# Refining a nanobody against a putative gamma-glutamylcyclotransferase

The target is a putative gamma-glutamylcyclotransferase from Methylohalomonas lacus, possibly just one domain of it.

Target sequence: MSRYGVFVYGTLLDADLRCEVCGRSVPAAPARLPDYRRYRLRNLPYPGIVAEPGAEVVGQLLDVDARTLAALDRYEDSCYERRLLEVDSEAGRQRAYVYVIPQARRHLIDPRDWDLDRWRRWARRRG

The binder is a nanobody, with residues numbered sequentially along the chain.

Starting sequence: QVQLQESGGGLVQPGGSLRLSCAASGTVFRIYPMGWYRQAPGKERELVASILPLDITYYAESVEGRFTISRDNVKNTLYLQMNSLKPEDTAMYYCRDGKSDSWGQGTQVTVSS

Backbone model:
């Protein structure tokens, strides 16, 4: 069974939402992505990251199988492009999939910072 | 291929209510982020409301407290309940499926005296 690293930095930092999207609980560990910066996106409730030398995104590294990777691809907005990038974790530097805003879609960037705690205060769950 | 069809628009007086529907086909509706957008003449299309898995919702500041997004995962239908309508809400309303970047044809909402 193939295993993949996936670096998450936005709504999937929420463990309940991640479990719903993945269909199961997945292992997650703190990680950092160098040379990228996280922003809000215009007219979208979730963030994006773009290449920015010297910046860093704090997030989590997920350990997933192929079925879970496919579920993540189904969840992620078409505005993202999945790339294989190097991330830093406690286990060292390793390759992981990351959903980024490509250069061609930088017009989607809202230059204000995005923040999970703010998102959690504004997002609502209803049964 | 995902197809989206909006309905429920119309002419309404200020303070009135409308319920928009968006029928979706060809998708696993529960896990996809979906949203309602609107575009008034001469303006850019703007986000009105979004819904994520677990029915986590987000609203534009201009409609918060007045509009409610919801969905029926059995019928694959997205809804927008619009209450306390104002002339500023006049626009073509579209639903969007974020995964395929699919849009419906739109349904016109007109709020006038």
């Amino acid at each position: 069974m193939s295993r993949y690293g996936v670096f998450v930095y936005g709504t999937l930092l929420d463990a309940d939402l991640r479990c719903e999207v993945c269909g199961r609980s997945v292992p997650a560990a703190p990680a950092r992505l160098p040379d990228y910066r996280r922003y809000r996106l215009r007219n979208l409730p979730y963030p994006g990251i773009v290449a920015e030398p010297g910046a860093e995104v704090v997030g989590q590294l997920l350990d997933v199988d192929a079925r879970t990777l496919a579920a993540l691809d189904r969840y992620e907005d078409s505005c993202y492009e999945r790339r294989l990038l190097e991330v830093d974790s406690e286990a060292g530097r390793q390759r992981a999939y990351v959903y980024v805003i490509p250069q061609a879609r930088r017009h989607l960037i809202d230059p204000r910072d995005w923040d999970l705690d703010r998102w959690r205060r504004w997002a609502r769950r209803r049964g | 291929q995902v197809q989206l069809q909006e309905s429920g628009g119309g002419l309404v007086q200020p303070g009135g209510s409308l319920r928009l529907s968006c029928a979706a086909s060809g998708t696993v509706f529960r896990i996809y982020p979906m949203g309602w957008y609107r575009q008034a003449p001469g303006k850019e299309r703007e986000l009105v409301a979004s819904i994520l898995p677990l029915d986590i919702t987000y609203y534009a500041e201009s409609v918060e407290g007045r509009f409610t997004i919801s969905r029926d995962n059995v019928k694959n239908t997205l809804y927008l309940q619009m209450n306390s309508l104002k002339p500023e809400d006049t626009a073509m309303y579209y639903c969007r499926d974020g995964k395929s970047d699919s849009w419906g044809q739109g349904t016109q909402v007109t709020v006038s005296s």

The target's site combines helices and loops. It offers nonpolar and aromatic side chains (Leu17, Val21, Pro45, Tyr46, Tyr75, Trp119, Trp122), acids (Glu20, Glu76, Asp77) and arginines (Arg74, Arg124).

Nothing here is measured in a laboratory: all structures and binding effects are computational predictions. Each round mutates the best design so far and is compared with it.

1. With L52I in CDR2 and G98R in CDR3, predicted binding is reduced. Binder residue 52 moves from the target's Tyr46 to Leu17. Arg98 reaches the target's Tyr46, Tyr75 and Asp77, but gives up glycine's backbone hydrogen bonds to Ser78. The binder's framework also loses its hydrogen bonds to the target's Asn43. Those losses may outweigh the gains, though the two mutations cannot be judged separately. The starting design stays.

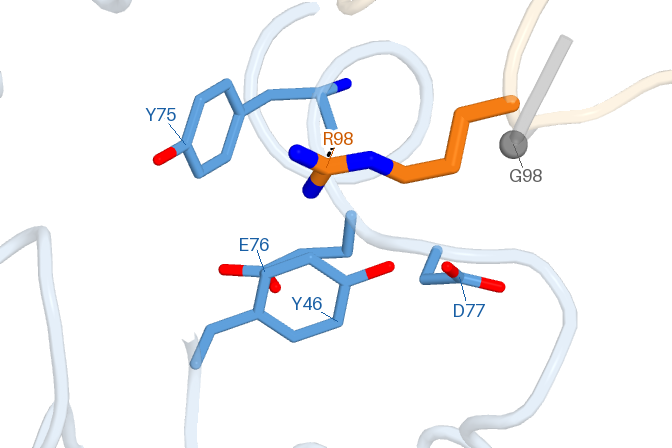
G98R is shown with the target's Tyr46, Tyr75, Glu76 and Asp77 in blue, the old side chain in gray and the new one in orange. Here and below, any dashes link polar atoms that lie close in one sampled model; a bond that most other predictions lack is treated as absent in the text.

2. D101H, in CDR3, leaves predicted binding essentially unchanged. Aspartate and histidine both only graze the target's Ser78, so the charge here probably matters little. The mutation is not kept.

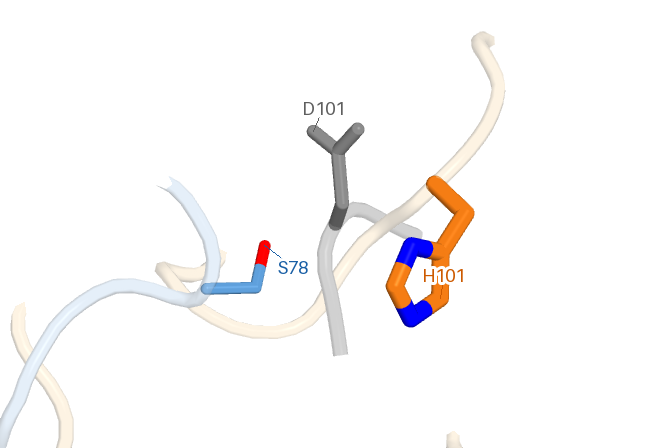
D101H is shown beside the target's Ser78.

3. R96W, also in CDR3, comes out far behind in the prediction and is dropped. The binder's Arg96 forms a salt bridge with the target's Asp77, which bulky, neutral tryptophan cannot replace. The variant has no reliable binding orientation, suggesting that this charge pair anchors the complex.

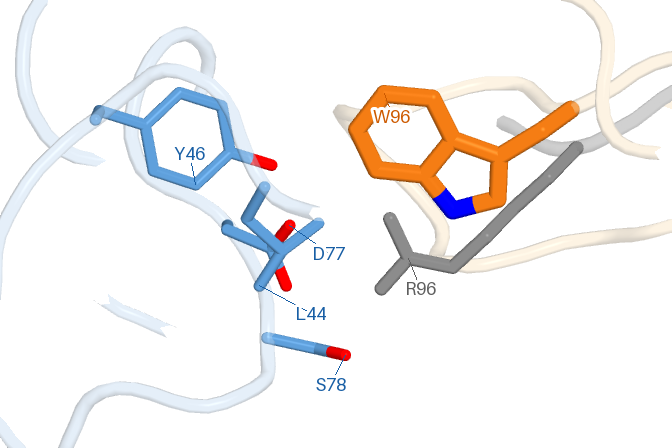
R96W is shown with the target's Leu44, Tyr46, Asp77 and Ser78.

4. Combining R30T in CDR1 with L54Q in CDR2 reduces predicted binding. The binder's Arg30 pairs with the target's Glu20, whereas short, uncharged threonine finds no lasting partner. Gln54 still rests against Glu20 but loses leucine's contact with the target's Asp16. Both mutations loosen the hold on the same helix, so either could be responsible, and neither is kept.

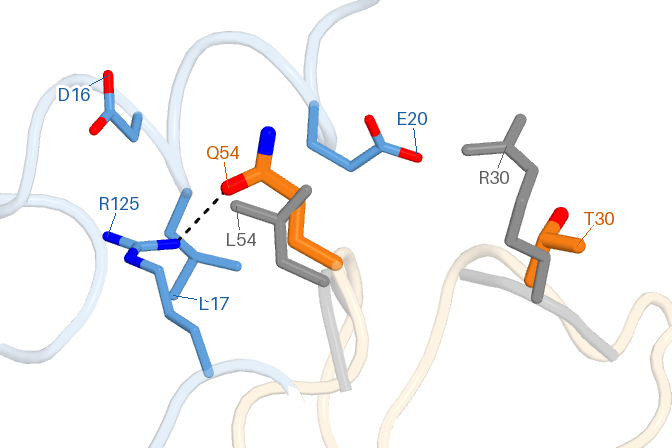
L54Q and R30T are shown with the target's Asp16, Leu17, Glu20 and Arg125.

5. The CDR3 pair R96M and G98A falls far behind in the prediction and is discarded. The model cannot place this binder with confidence. Methionine is long and flexible like arginine, but has no charge to offer the target's Asp77. Alanine may also disturb the backbone bonding between the binder's Gly98 and the target's Ser78.

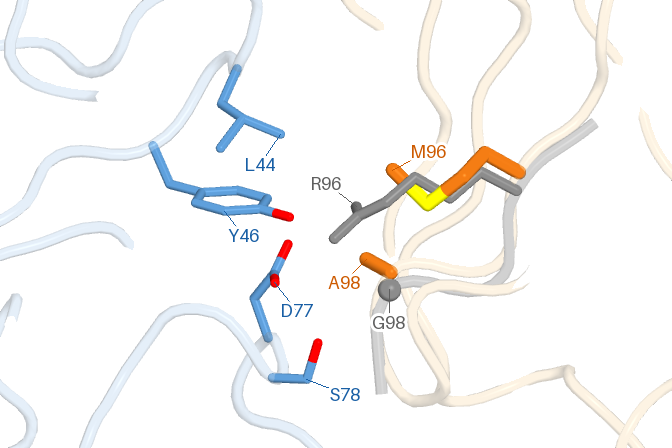
G98A and R96M are shown with the target's Leu44, Tyr46, Asp77 and Ser78.

6. With L52R alone, predicted binding is sharply reduced. The binder's Leu52 lies against the ring of the target's Tyr46, while the arginine variant yields no dependable complex. A long, charged side chain probably fits poorly in this aromatic patch, and leucine stays.

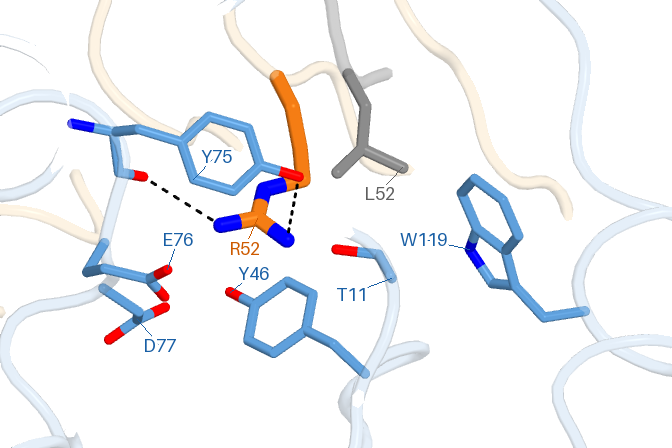
L52R is shown with the target's Thr11, Tyr46, Tyr75, Glu76, Asp77 and Trp119.

7. L52K comes out far behind in the prediction too, and is set aside. Leucine's contact with the target's Tyr46 again gives way to an uncertain placement. Lysine is slimmer than arginine, so the likely shared problem is the cost of burying a positive charge.

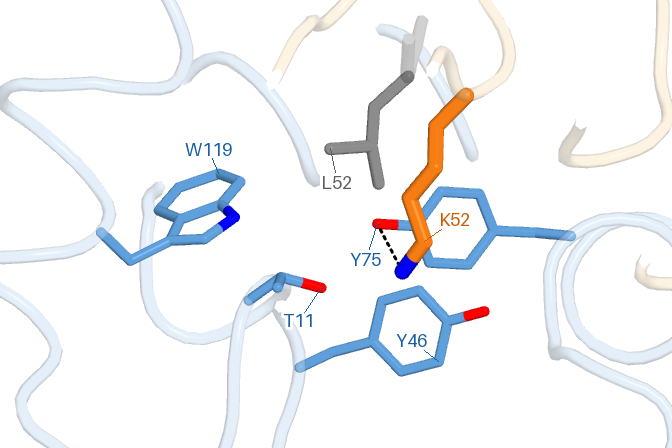
L52K is shown with the target's Thr11, Tyr46, Tyr75 and Trp119.

8. With I31H in CDR1 and L52I in CDR2, predicted binding is improved. Ile52 stays nonpolar and shifts from the target's Tyr46 to Leu17. His31 only brushes the target's Arg74 and Tyr75, where isoleucine lay against Arg74. Elsewhere, the binder's Glu64 gains a salt bridge to the target's Arg124. Neither mutation can take sole credit, but their success suggests that G98R was the liability in round 1. Both enter the best design so far.

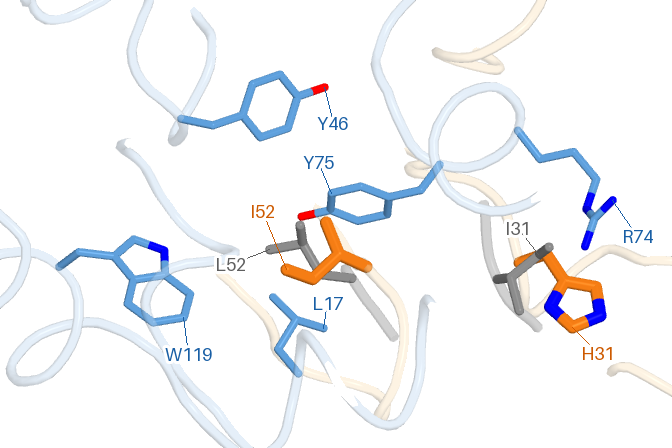
L52I and I31H are shown with the target's Leu17, Tyr46, Arg74, Tyr75 and Trp119.

9. Adding I52W and the CDR3 mutation D101L reduces predicted binding. Trp52 leaves the target's Leu17 and spreads across Thr11, Pro45, Tyr46, Tyr75 and Trp119, while Leu101 reaches the target's Cys79 and Arg105. Yet the binder's Tyr37 and Leu47 lose their hydrogen bonds to the target's Asn43. The extra bulk may push the framework out of position, showing how broader contact can come at a price. The pair is dropped.

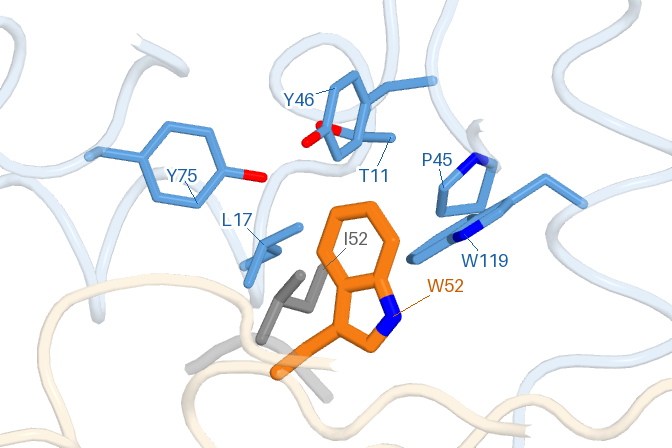
I52W is shown with the target's Thr11, Leu17, Pro45, Tyr46, Tyr75 and Trp119.

10. D55L and Y58P, both in CDR2, come out behind in the prediction and are not retained. Binder residue 55 goes from slight contact to none that persists. Pro58 still meets the target's Pro45 and Ala123 and picks up Trp122, but loses tyrosine's hydrogen bond to Trp119. The binder's Thr57 and Glu64 also release the target's Arg124, perhaps because proline distorts the strand.

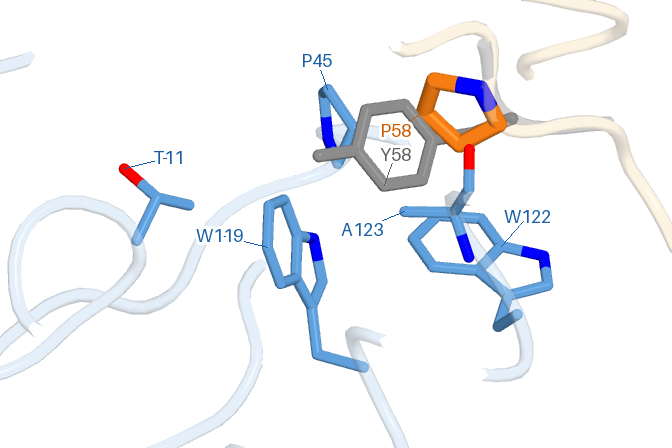
Y58P is shown with the target's Thr11, Pro45, Trp119, Trp122 and Ala123.

11. Predicted binding is greatly reduced by I52K together with R96A, and no trustworthy complex emerges. One puts a charge where the binder's Ile52 meets the target's Leu17, and the other removes the salt bridge to the target's Asp77. Earlier rounds suggest either could suffice. Both are discarded.

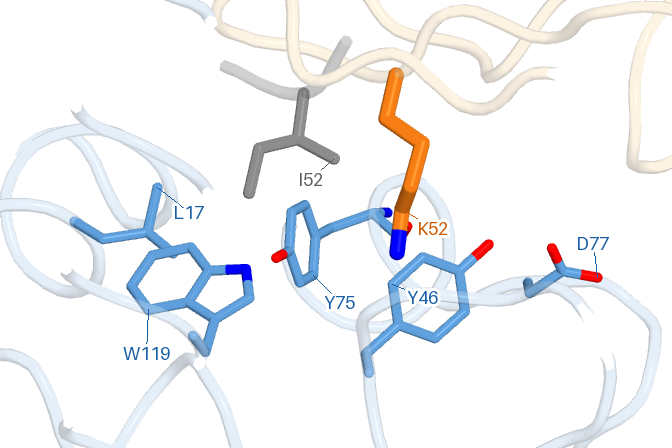
I52K is shown with the target's Leu17, Tyr46, Tyr75, Asp77 and Trp119.

12. Y32S and P33K, in CDR1, come out ahead in the prediction. Ser32 gives up tyrosine's contact with the target's Arg74. Lys33 keeps proline's contacts with the target's Tyr46 and Tyr75 and adds a salt bridge to Glu76. Lysine plausibly suits this spot because its carbon chain can lie along the rings while its tip reaches an acid, although it is not tested alone. Both mutations join the best design so far.

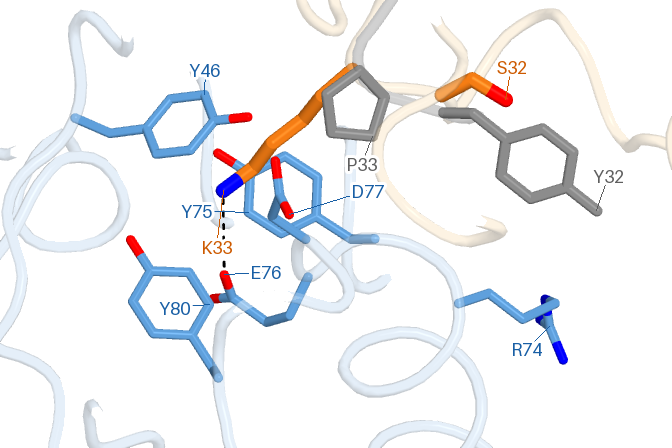
P33K and Y32S are shown with the target's Tyr46, Arg74, Tyr75, Glu76, Asp77 and Tyr80.

13. With D55N in CDR2 and S100T in CDR3, predicted binding is about the same. Asn55 just reaches the target's Arg126, and Thr100 skims the target's Ser78 as serine does. These are mild changes at the edge of the interface, and neither is carried forward.

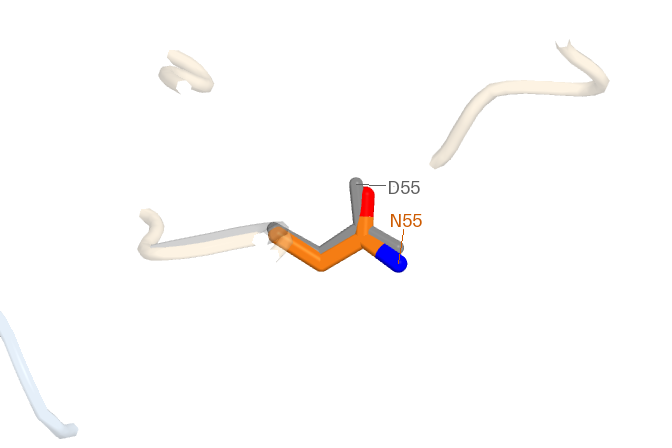
D55N is shown with no target residue near enough to be drawn.

14. Y58R in CDR2 with R96Q in CDR3 lands far behind in the prediction, with no convincing binding orientation. Arg58 replaces a ring resting on the target's Pro45 and Trp122. Gln96 is polar but cannot form a salt bridge with the target's Asp77. Since every replacement of Arg96 has fared this way, the result says little about Y58R itself. Neither is kept.

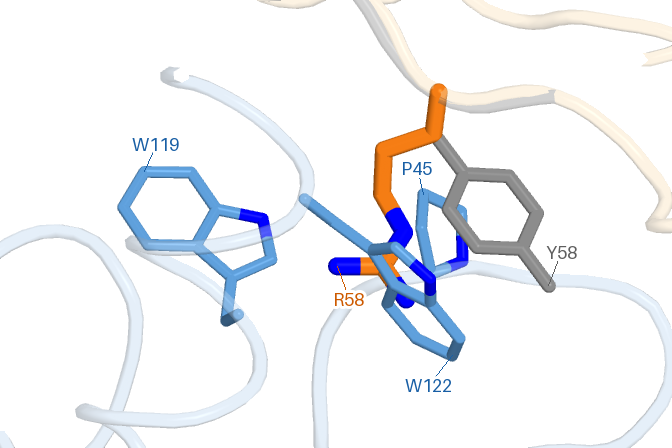
Y58R is laid onto the earlier design's pose, beside the target's Pro45, Trp119 and Trp122.

15. Y58F on its own improves predicted binding. Removing the hydroxyl leaves a ring that keeps its contacts with the target's Pro45 and Trp122 and now also meets Trp119 and Ala123. The binder's Tyr59 gains a backbone hydrogen bond to Trp122, although its Ile56 loses touch with Leu17 and Trp119. A wholly nonpolar ring seems to settle better into this hydrophobic patch. This becomes the best design so far.

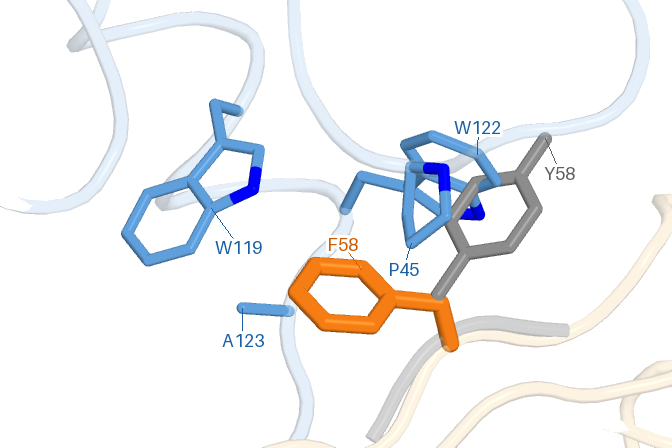
Y58F is shown with the target's Pro45, Trp119, Trp122 and Ala123.

16. With P53M in CDR2 and D101Y in CDR3, predicted binding is reduced. Met53 keeps proline's contacts with the target's Val21 and Tyr75 but trades Leu17 for Glu20, and Tyr101 leans on the target's Ser78. The binder's Arg30 loses its salt bridge to Glu20, and its Ile52 parts from the target's Trp119. Longer, more flexible methionine may unsettle the loop. The pair is dropped.

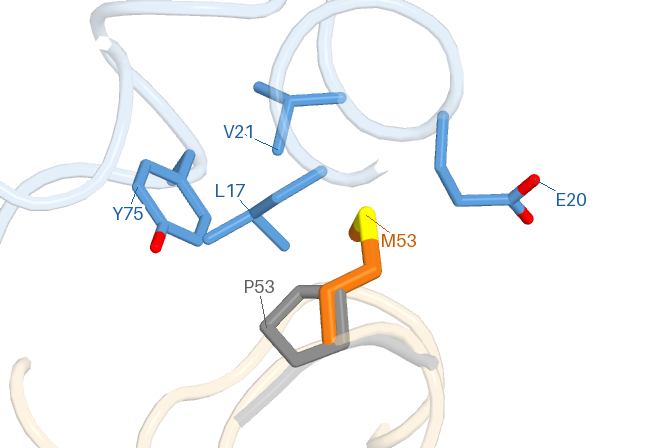
P53M is shown with the target's Leu17, Glu20, Val21 and Tyr75.

17. The CDR2 mutations L54T and D55R come out behind in the prediction and are not kept. Smaller Thr54 loses leucine's contact with the target's Asp16. Arg55 remains marginal, but brings a positive charge near the target's Arg124 and Arg126. The binder's Arg30 again loses its bridge to the target's Glu20, and Ile52 and Pro53 also shed contacts, suggesting a looser fit around the loop.

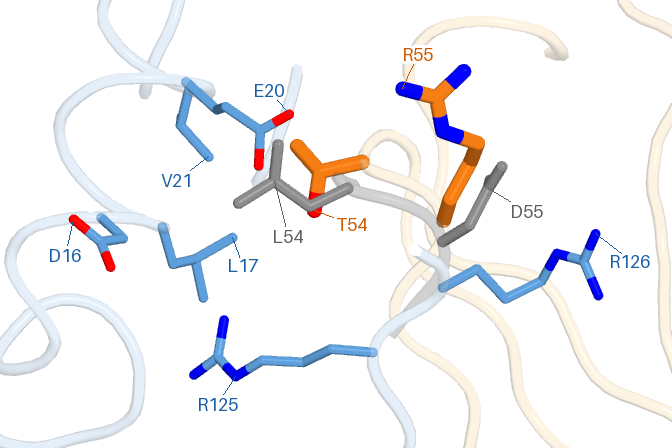
L54T and D55R are shown with the target's Asp16, Leu17, Glu20, Val21, Arg125 and Arg126.

The best design overall comes from round 15 and carries I31H, Y32S, P33K, L52I and Y58F. Its predicted binding is greatly improved over the start, and its interface is modelled with confidence.

Final sequence: QVQLQESGGGLVQPGGSLRLSCAASGTVFRHSKMGWYRQAPGKERELVASIIPLDITFYAESVEGRFTISRDNVKNTLYLQMNSLKPEDTAMYYCRDGKSDSWGQGTQVTVSS

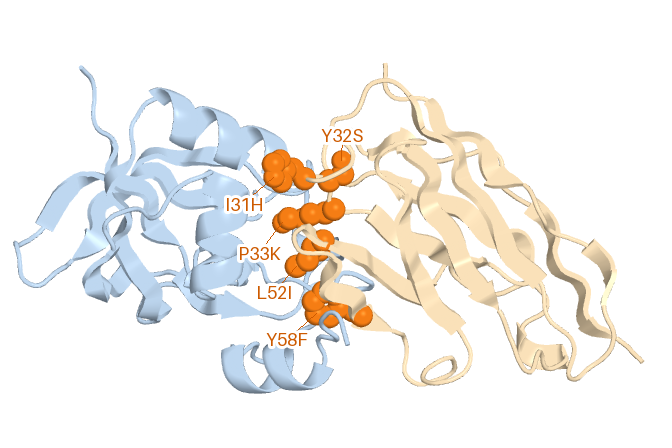
The final complex shows the target in pale blue and the binder in pale orange, with side chains that differ from the start as orange spheres.

For this target, the predictions favor positive charges that meet its acids. The binder's Arg96, paired with Asp77, has the strongest support. Lys33 pairs with the target's Glu76, and Arg30 with Glu20, which also hydrogen-bonds to the binder's His31 in the final model.

In CDR2, they favor nonpolar side chains of the right size: medium and aliphatic at 52, compact proline at 53, leucine at 54 and phenylalanine at 58. Together these cover the target's Leu17, Val21, Pro45, Tyr75, Trp119 and Trp122. The favored designs also keep hydrogen bonds from the binder's Gly98 to the target's Ser78, from its framework to Asn43, and from its Thr57 to Arg124.

Mild changes at binder positions 55, 100 and 101 make little predicted difference. The clearest things to avoid are replacing Arg96 and placing a positive charge at 52. With less certainty, since these are tested only in pairs, the predictions also discourage bulky residues at 52 or 98, proline at 58 and the loss of Arg30.